# Fitting a helical minibinder to TnpV

This site on TnpV, a transposon-encoded protein from Bacillota, posed a problem of mixed chemistry. One helical stretch was lined with aspartates and other polar groups, which are costly to strip of water. Beside it lay aliphatic side chains, glycines that left the backbone exposed, and an arginine. A 65-residue, three-helix minibinder had to accommodate both surfaces.

Target sequence: MIFHSKQKVNGAPAWEVDTDTQTVRHRNPKTGETERYVFHTDQIRYYLHHIEDKRPDLLQEIVNKGEIYKHLDELDTKVTDAVNRQTDLLMQSSRDYQVAVESGNLNAVGSIGNLLRMQAQRAVYDTMIYLWRDE

Starting binder: QKLSPWELARLFLRFLFAMAGGDDFSEFLARLFDKDYNTKSDEREFRWYLKNFLKLIKRIIEKEK

Backbone model:
Amino acid sequence: MIFHSKQKVNGAPAWEVDTDTQTVRHRNPKTGETERYVFHTDQIRYYLHHIEDKRPDLLQEIVNKGEIYKHLDELDTKVTDAVNRQTDLLMQSSRDYQVAVESGNLNAVGSIGNLLRMQAQRAVYDTMIYLWRDE
Amino acid sequence: QKLSPWELARLFLRFLFAMAGGDDFSEFLARLFDKDYNTKSDEREFRWYLKNFLKLIKRIIEKEK
Repeated sequence: MIFHSKQKVNGAPAWEVDTDTQTVRHRNPKTGETERYVFHTDQIRYYLHHIEDKRPDLLQEIVNKGEIYKHLDELDTKVTDAVNRQTDLLMQSSRDYQVAVESGNLNAVGSIGNLLRMQAQRAVYDTMIYLWRDE
Repeated sequence: QKLSPWELARLFLRFLFAMAGGDDFSEFLARLFDKDYNTKSDEREFRWYLKNFLKLIKRIIEKEK
């Protein structure tokens, strides 16, 4: 679904987000050119589908304020930083991970690290992506 | 210790494939050349992988002494 700002530039919306493609468009009022930003991460895809379902009014408000790019960029960054921090914590407390590191077993470090990162993602997504629980 | 740049690159790619998954990393590389993609989150994730790889390599080098 595409959410359009009320504000327009040259007869077209100044801002829009396509929640199906995770694409933000901004029509620059100074140049008339369209700037296009694609968020490729699964976390922004999940967030956009979730906010569209639970709070489409809020998503529309963010788009109308011209804050949609900043909002998604900040969220994408903050979620990745949180996942990195949470994964580091899981690695510090994981006996299996520490054994793999001490043995110099690159494949084991990689595969256990991946599992720990997936666990971190689930925990972080529950608090930072899946806002507005089913009520 | 004296791993060649090529040996380090090979080890890093193996590490990335194991920890990130090969398909995800390949998709990241393909999108890197598309000017429309927002890659800031990918840069943060990549720095995190590099940090962890360097820790592992440092450990391996120390054990060979």

All structures and changes in binding were computed, not measured. Each trial mutated the best binder so far, called the parent.

## 1. F15A+N52D

Binder Phe15, in helix 1, rested on target Leu106, while Asn52, in binder helix 3, grazed target Asp88, Met91 and Tyr97. The variant was predicted to bind far less tightly than the parent. No reliable pose emerged, so the cause was uncertain: alanine may have cost hydrophobic contact, or the new carboxylate may have repelled target Asp88.

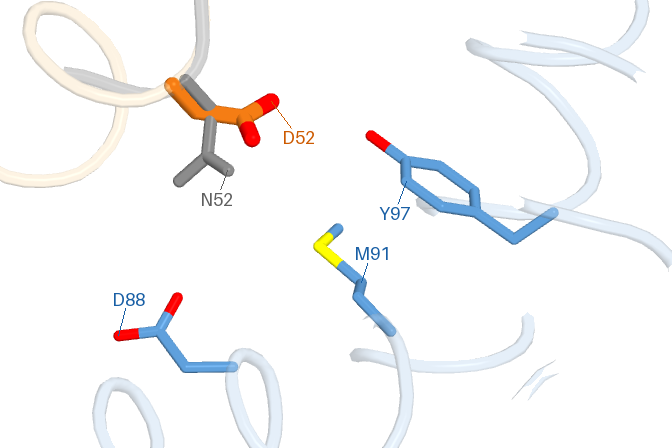
N52D is shown with target Asp88, Met91 and Tyr97, with the old side chain gray, the new one orange and target residues blue. Each close-up shows one of several predicted models, with close polar atoms joined by dashes; the text follows the consensus of the predictions, so the two can differ.

## 2. A18Q+W48A

Binder Ala18, in helix 1, sat against target Gly110. From helix 3, binder Trp48 lay across target Asn84, Thr87, Met91 and Arg117 and hydrogen-bonded to Asp88. This mutant was expected to bind much less avidly than the parent, and it could not be placed with confidence. Losing the broad indole was a plausible cause, though a polar glutamine against the target's glycine could also have contributed.

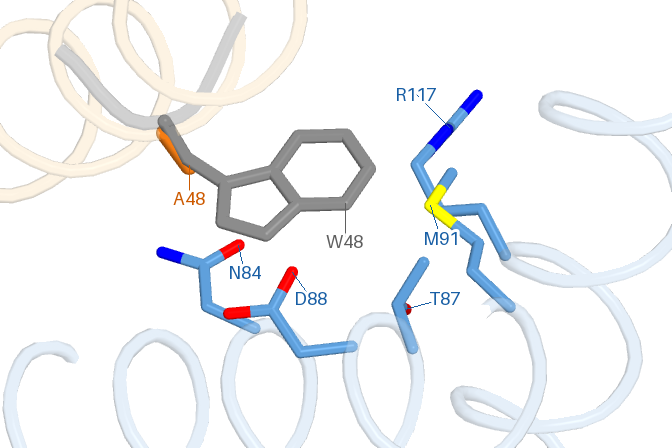
W48A is shown with target Asn84, Thr87, Asp88, Met91 and Arg117.

## 3. S41D+N52F

Early in helix 3, binder Ser41 touched target Asp76 and hydrogen-bonded to Thr80; binder Asn52 only skimmed the surface around target Met91. In predicted binding, the advantage went to the parent by a wide margin. The variant had no dependable pose, but an aspartate facing the acidic helix could have been repelled, and phenylalanine may have been too bulky.

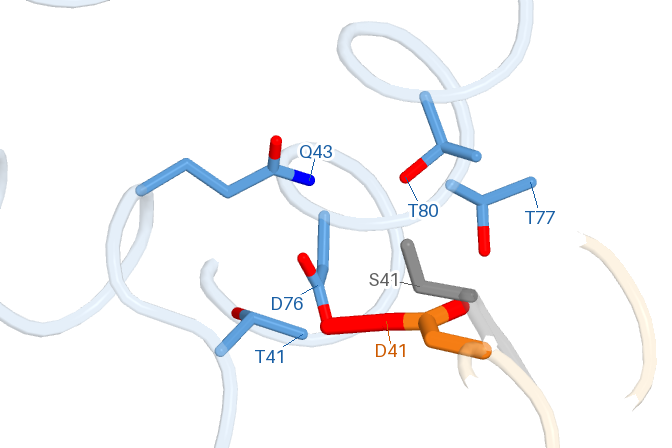
S41D is shown with target Asp76, Thr77 and Thr80.

## 4. L11K+E45K

Binder Leu11, in helix 1, contacted target Leu106, and binder Glu45, in helix 3, formed a salt bridge with target Arg117. With these mutations, computed binding stayed about level, and the parent was kept. Each lysine still touched the old partner, although binder Lys45 now faced a like charge and binder Phe15 lost contact with target Leu106. The salt bridge apparently contributed little, as is common when water competes for the charges.

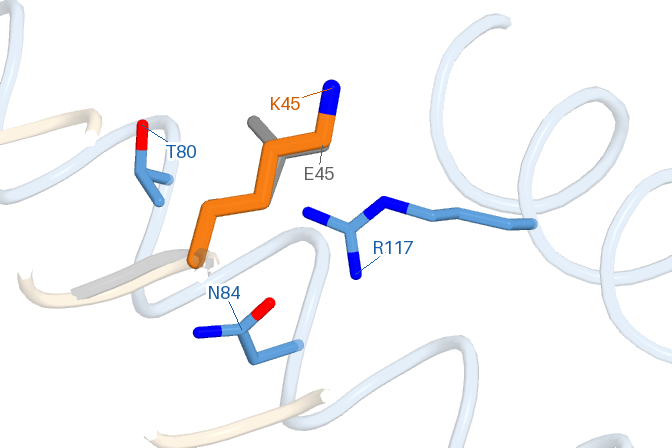
E45K is shown with target Thr80, Asn84 and Arg117.

## 5. M19D+W48D

Binder Met19, in helix 1, lay against target Met91, Gly110 and Gly113, while binder Trp48 covered the patch around target Thr87 and Asp88. Relative to the parent, the variant was predicted to bind far worse, and it gave no trustworthy pose. Either aspartate would probably have been costly to bury, and the one at binder position 48 also risked repulsion from target Asp88.

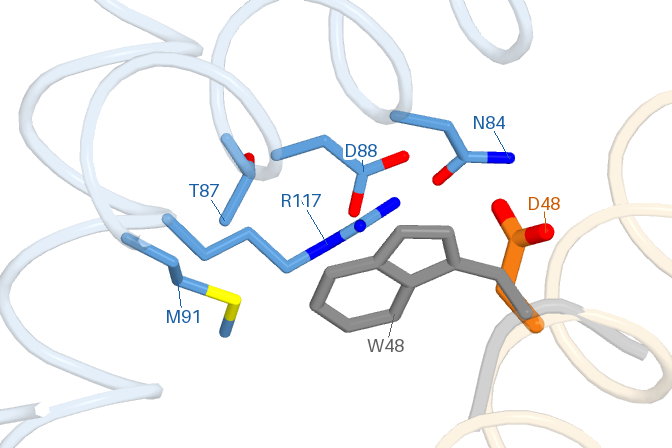
W48D, laid onto the earlier design's pose, is shown with target Asn84, Thr87, Asp88, Met91 and Arg117.

## 6. R44Q+R59G

Both arginines belonged to binder helix 3. Arg44 touched target Thr77 and paired with Asp81, while Arg59 touched target Val101 and paired with Glu102. The variant was expected to bind about as well as the parent, which was retained. Binder Gln44 hydrogen-bonded to the backbone of target Thr77 and touched Thr80, whereas the glycine made no lasting contact. Neither salt bridge seemed essential, though the glutamine may have offered some compensation.

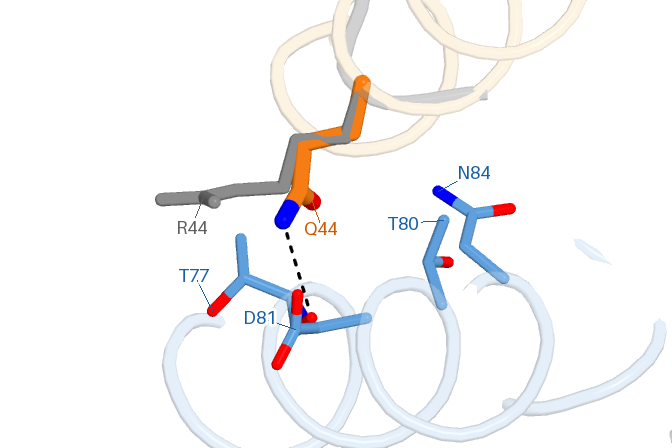
R44Q is shown with target Thr77, Thr80, Asp81 and Asn84.

## 7. R14K+A18L

In helix 1, binder Arg14 only brushed target Leu106 and Asn107, and binder Ala18 faced target Gly110. The mutant was predicted to bind more avidly and became the new parent. Binder Lys14 settled against target Leu106 and hydrogen-bonded to Asn107, while binder Leu18 kept the glycine contact. Binder Leu11 and Met19 lost their contacts with target Leu106 and Gly110, respectively. Leucine may have filled the space over the glycine better than alanine did, but either mutation could have supplied the gain.

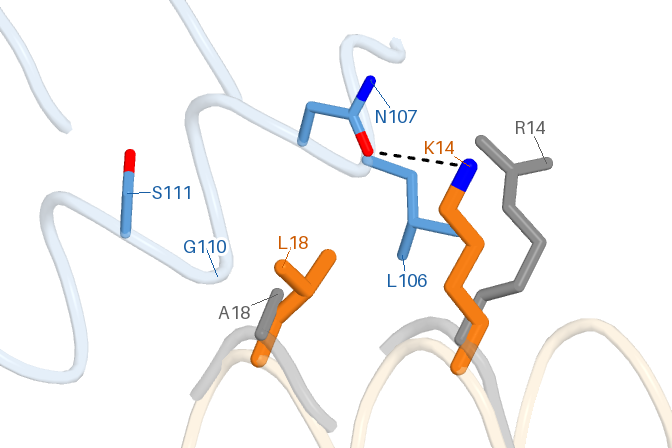
A18L and R14K are shown with target Leu106, Asn107, Gly110 and Ser111.

## 8. Y37F+N38D

In the loop before helix 3, binder Tyr37 leaned on target Val38 and His40. Binder Asn38 made a main-chain hydrogen bond with target Val38, touched Phe39 and hydrogen-bonded to Tyr69 and Asp73. The predicted comparison was roughly a tie, so the parent stood. The phenylalanine scarcely reached target His40, and the aspartate held no stable contact. For all its hydrogen bonds, this loop seemed to add little.

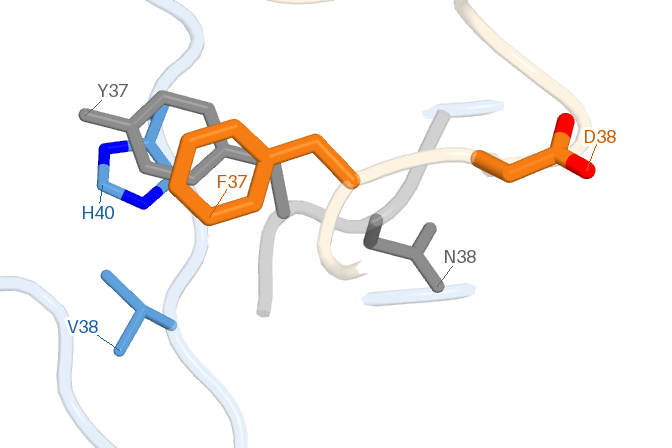
N38D and Y37F are shown with target Val38 and His40, with the old binder laid onto the new pose.

## 9. L18V+K40G

Binder Leu18 covered target Gly110, and binder Lys40, at the start of helix 3, formed a salt bridge with target Asp73. Modelled binding dropped with this pair, which was discarded. The valine touched target Gly110 and Ser111, but the salt bridge disappeared, as did the hydrogen bond from binder Lys14 to target Asn107. Those losses may have mattered, and both valine and glycine also favor helices less than the residues they replaced.

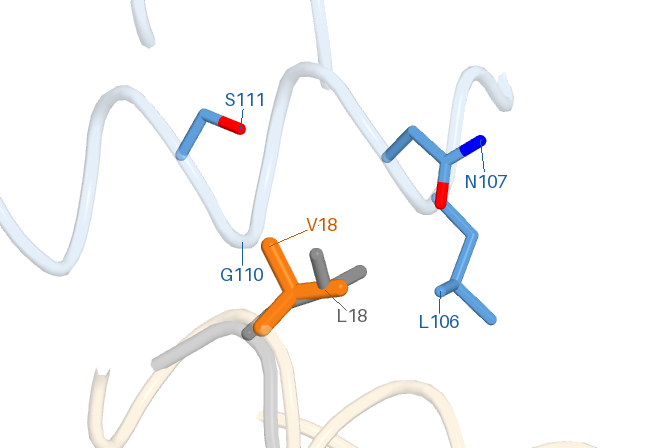
L18V is shown with target Leu106, Asn107, Gly110 and Ser111.

## 10. R44S+K63L

Binder Arg44 still lay on target Thr77 and paired with Asp81, while binder Lys63, late in helix 3, touched target Ser103. Relative to the parent, the variant was predicted to bind better, and both mutations were carried forward. Binder Ser44 hydrogen-bonded to target Asp81 and Asn84, and its backbone also bonded to the latter. Binder Leu63 kept the contact with target Ser103. The short-range hydrogen bonds may have made up for the salt bridge, but the gain could not be assigned to the serine alone.

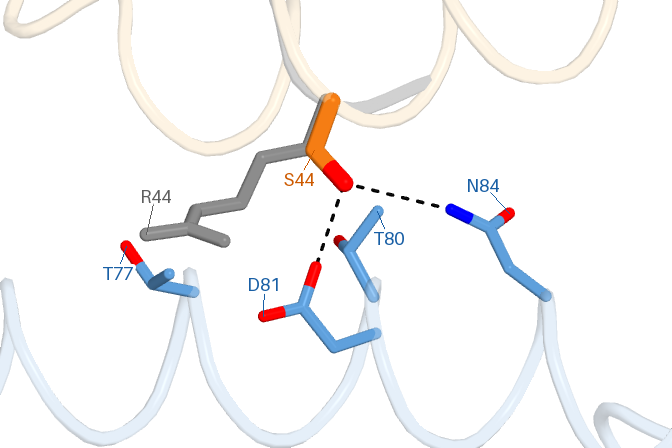
R44S is shown with target Thr77, Thr80, Asp81 and Asn84.

## 11. E45K+R59K

In this parent, binder Glu45 touched target Arg117 without a salt bridge, and binder Arg59 lay along target Glu102, hydrogen-bonding to its backbone. The variant was expected to bind about as tightly as the parent and was not adopted. Binder Lys45 stayed against target Arg117, and binder Lys59 formed a salt bridge with target Glu102. As before, charge at these positions seemed to matter little.

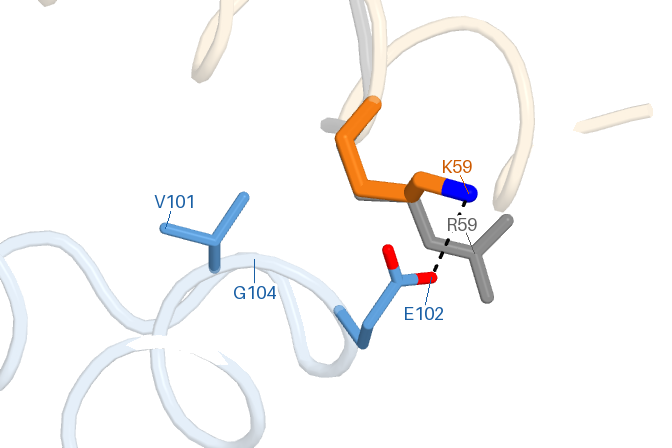
R59K is shown with target Val101, Glu102 and Gly104.

## 12. S41A+S44K

Binder Ser41 touched target Asp76 and hydrogen-bonded to Thr80, while binder Ser44 bonded to target Asp81 and Asn84. The mutant was predicted to bind much as the parent did, so the parent remained. The alanine kept only the contact with target Asp76, and the lysine reached target Thr77 and restored a salt bridge to Asp81. Neither hydroxyl appeared indispensable, and the acidic helix seemed to accept several kinds of polar partner at binder position 44.

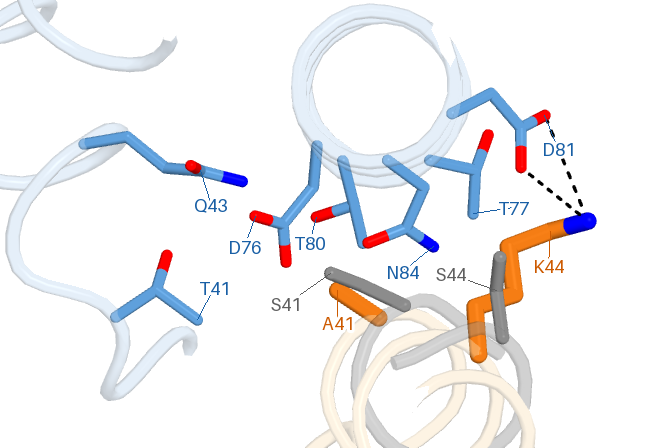
S44K and S41A are shown with target Asp76, Thr77, Thr80, Asp81 and Asn84.

## 13. M19S+L56Q

Binder Met19 contacted target Met91 and Gly113, with its backbone hydrogen-bonded to target Asn114. From helix 3, binder Leu56 nestled among target Gly104, Leu106 and Val109. Predicted binding fell steeply from the parent's level. The serine hardly reached target Gly110 and Asn114, the glutamine shifted to target Tyr97 and Val101, and binder Lys14 and Leu18 both lost target Leu106. The polar replacements probably loosened a shared hydrophobic cluster, though their effects could not be separated.

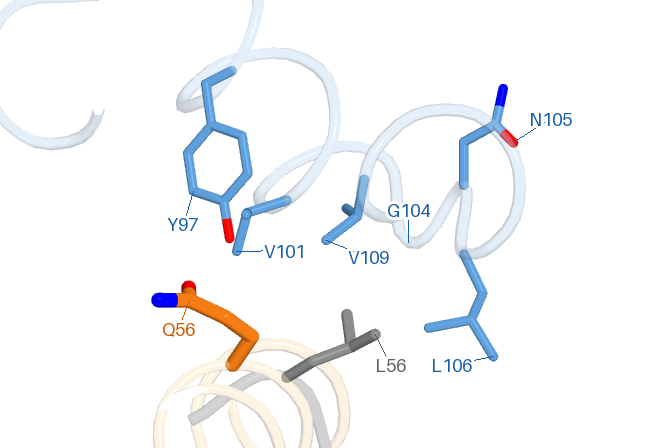
L56Q is shown with target Tyr97, Val101, Gly104, Leu106 and Val109.

## 14. M19I+D42Q

Binder Met19 spanned target Met91 and Gly113, while binder Asp42, in helix 3, made glancing contact with target His40. Relative to the parent, the variant was computed to bind about the same, and it was set aside. Binder Ile19 lost target Met91 but kept Gly113 and the backbone hydrogen bond to Asn114; the glutamine found no regular partner. A different sizeable nonpolar residue apparently could stand in for methionine.

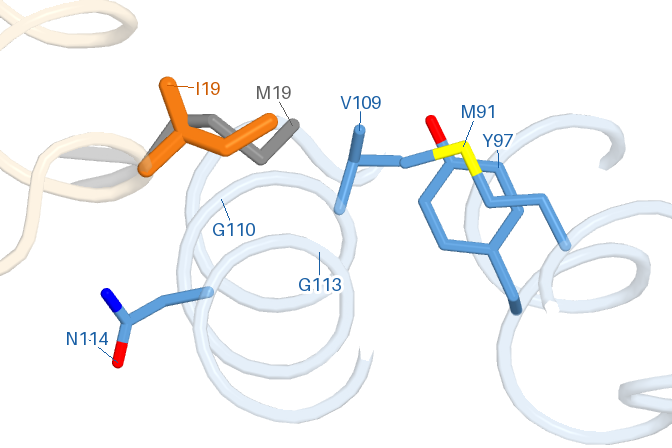
M19I is shown with target Met91, Gly110, Gly113 and Asn114.

## 15. L18N+M19D

Binder Leu18 lay over target Leu106, Asn107 and Gly110, next to binder Met19 on target Met91 and Gly113. The predicted advantage went heavily to the parent. Binder Asn18 moved to target Asn114, the aspartate had no persistent contact, and binder Lys14 and Leu56 lost contacts nearby. This glycine-rich face probably offered too little to repay the dehydration of an amide and a carboxylate.

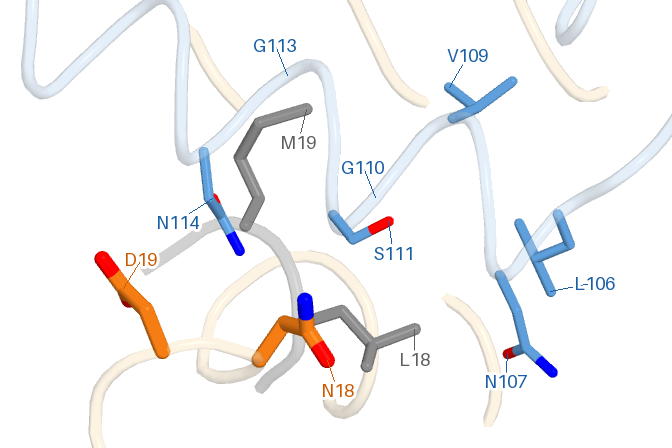
L18N and M19D are shown with target Leu106, Asn107, Gly110, Gly113 and Asn114.

## 16. A20M+K65S

Binder Ala20, in helix 1, just grazed target Asn114, and the binder's C-terminal Lys65 had no consistent partner. The variant was predicted to bind more tightly and replaced the parent. The methionine still only brushed target Asn114, and the serine remained free. Elsewhere, binder Phe15 regained target Leu106 as binder Leu11 lost it, binder Met19 exchanged target Met91 for Gly110, and binder Asp24 approached the like charge of target Asp42. These contacts did not clearly explain the gain.

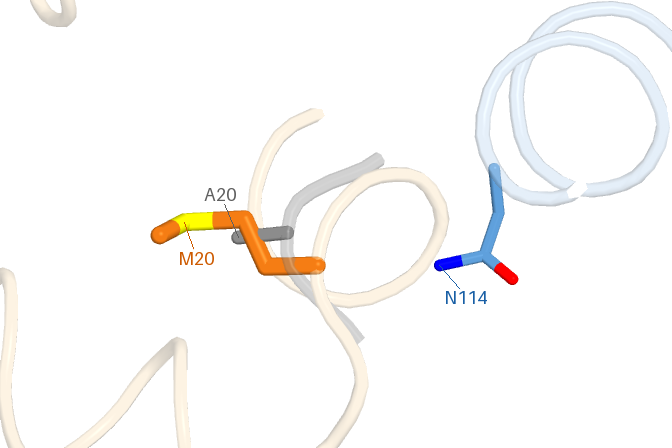
A20M is shown with target Asn114.

## 17. R31K+W48Y

Binder Arg31, in helix 2, rested on target His40. Binder Trp48 covered target Asn84, Thr87, Met91 and Arg117, hydrogen-bonding to Asp88 and the Asn84 backbone. The mutant was expected to bind far less avidly than the parent. The lysine held on to target His40 and added a hydrogen bond to its backbone, whereas the tyrosine merely touched target Asn84 and Thr87. Although the mutation was not isolated, this pointed to W48Y: a phenol probably could not match the indole's breadth or hydrogen-bond geometry.

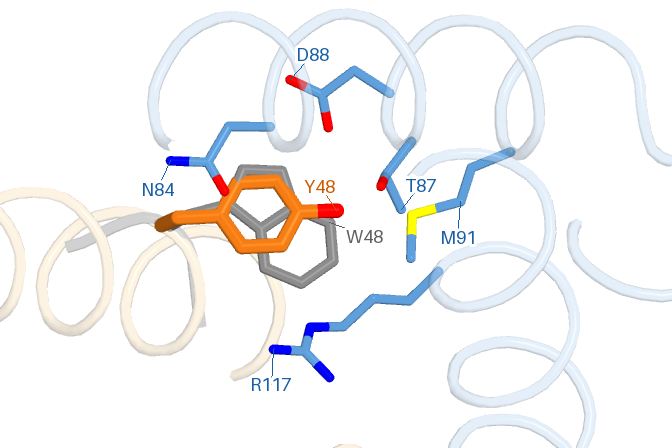
W48Y is shown with target Asn84, Thr87, Asp88, Met91 and Arg117.

## What the target wants from a binder

The best design came from trial 16 and carried R14K+A18L+A20M+R44S+K63L+K65S. It was predicted to bind far better than the starting binder, with a confidently modelled interface.

Final binder: QKLSPWELARLFLKFLFLMMGGDDFSEFLARLFDKDYNTKSDESEFRWYLKNFLKLIKRIIELES

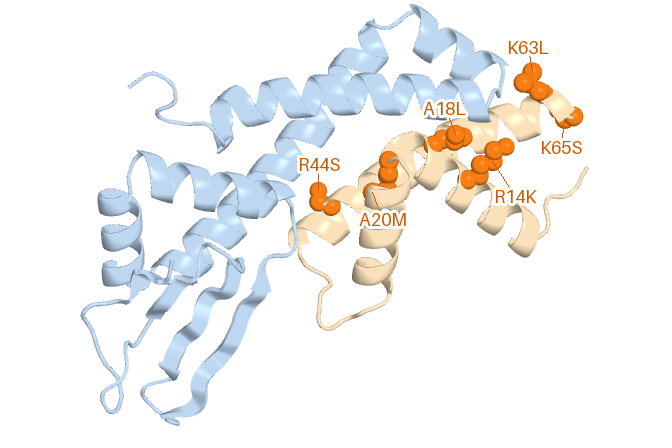
The final complex is shown with the target pale blue, the binder pale orange and side chains that differ from the start as orange spheres.

Because mutations came in pairs, preferences at single positions remained inferences. The predictions favored tryptophan at binder position 48, reaching from target Asn84 and Asp88 to Met91 and Arg117. They also favored a nonpolar cover over target Leu106, Val109, Gly110 and Gly113, supplied by binder Phe15, Leu18, Leu56 and either methionine or isoleucine at 19, with Lys14 alongside.

Along the acidic helix, the predictions accepted serine or alanine at binder position 41 and various hydrogen-bond donors at 44. They were largely indifferent to the changes tried at binder positions 11, 37, 38, 42, 45 and 59. They disfavored variants that replaced the binder's Trp48, put polar residues at 18, 19 or 56, or aimed new carboxylates at the target's aspartates from 41, 48 or 52.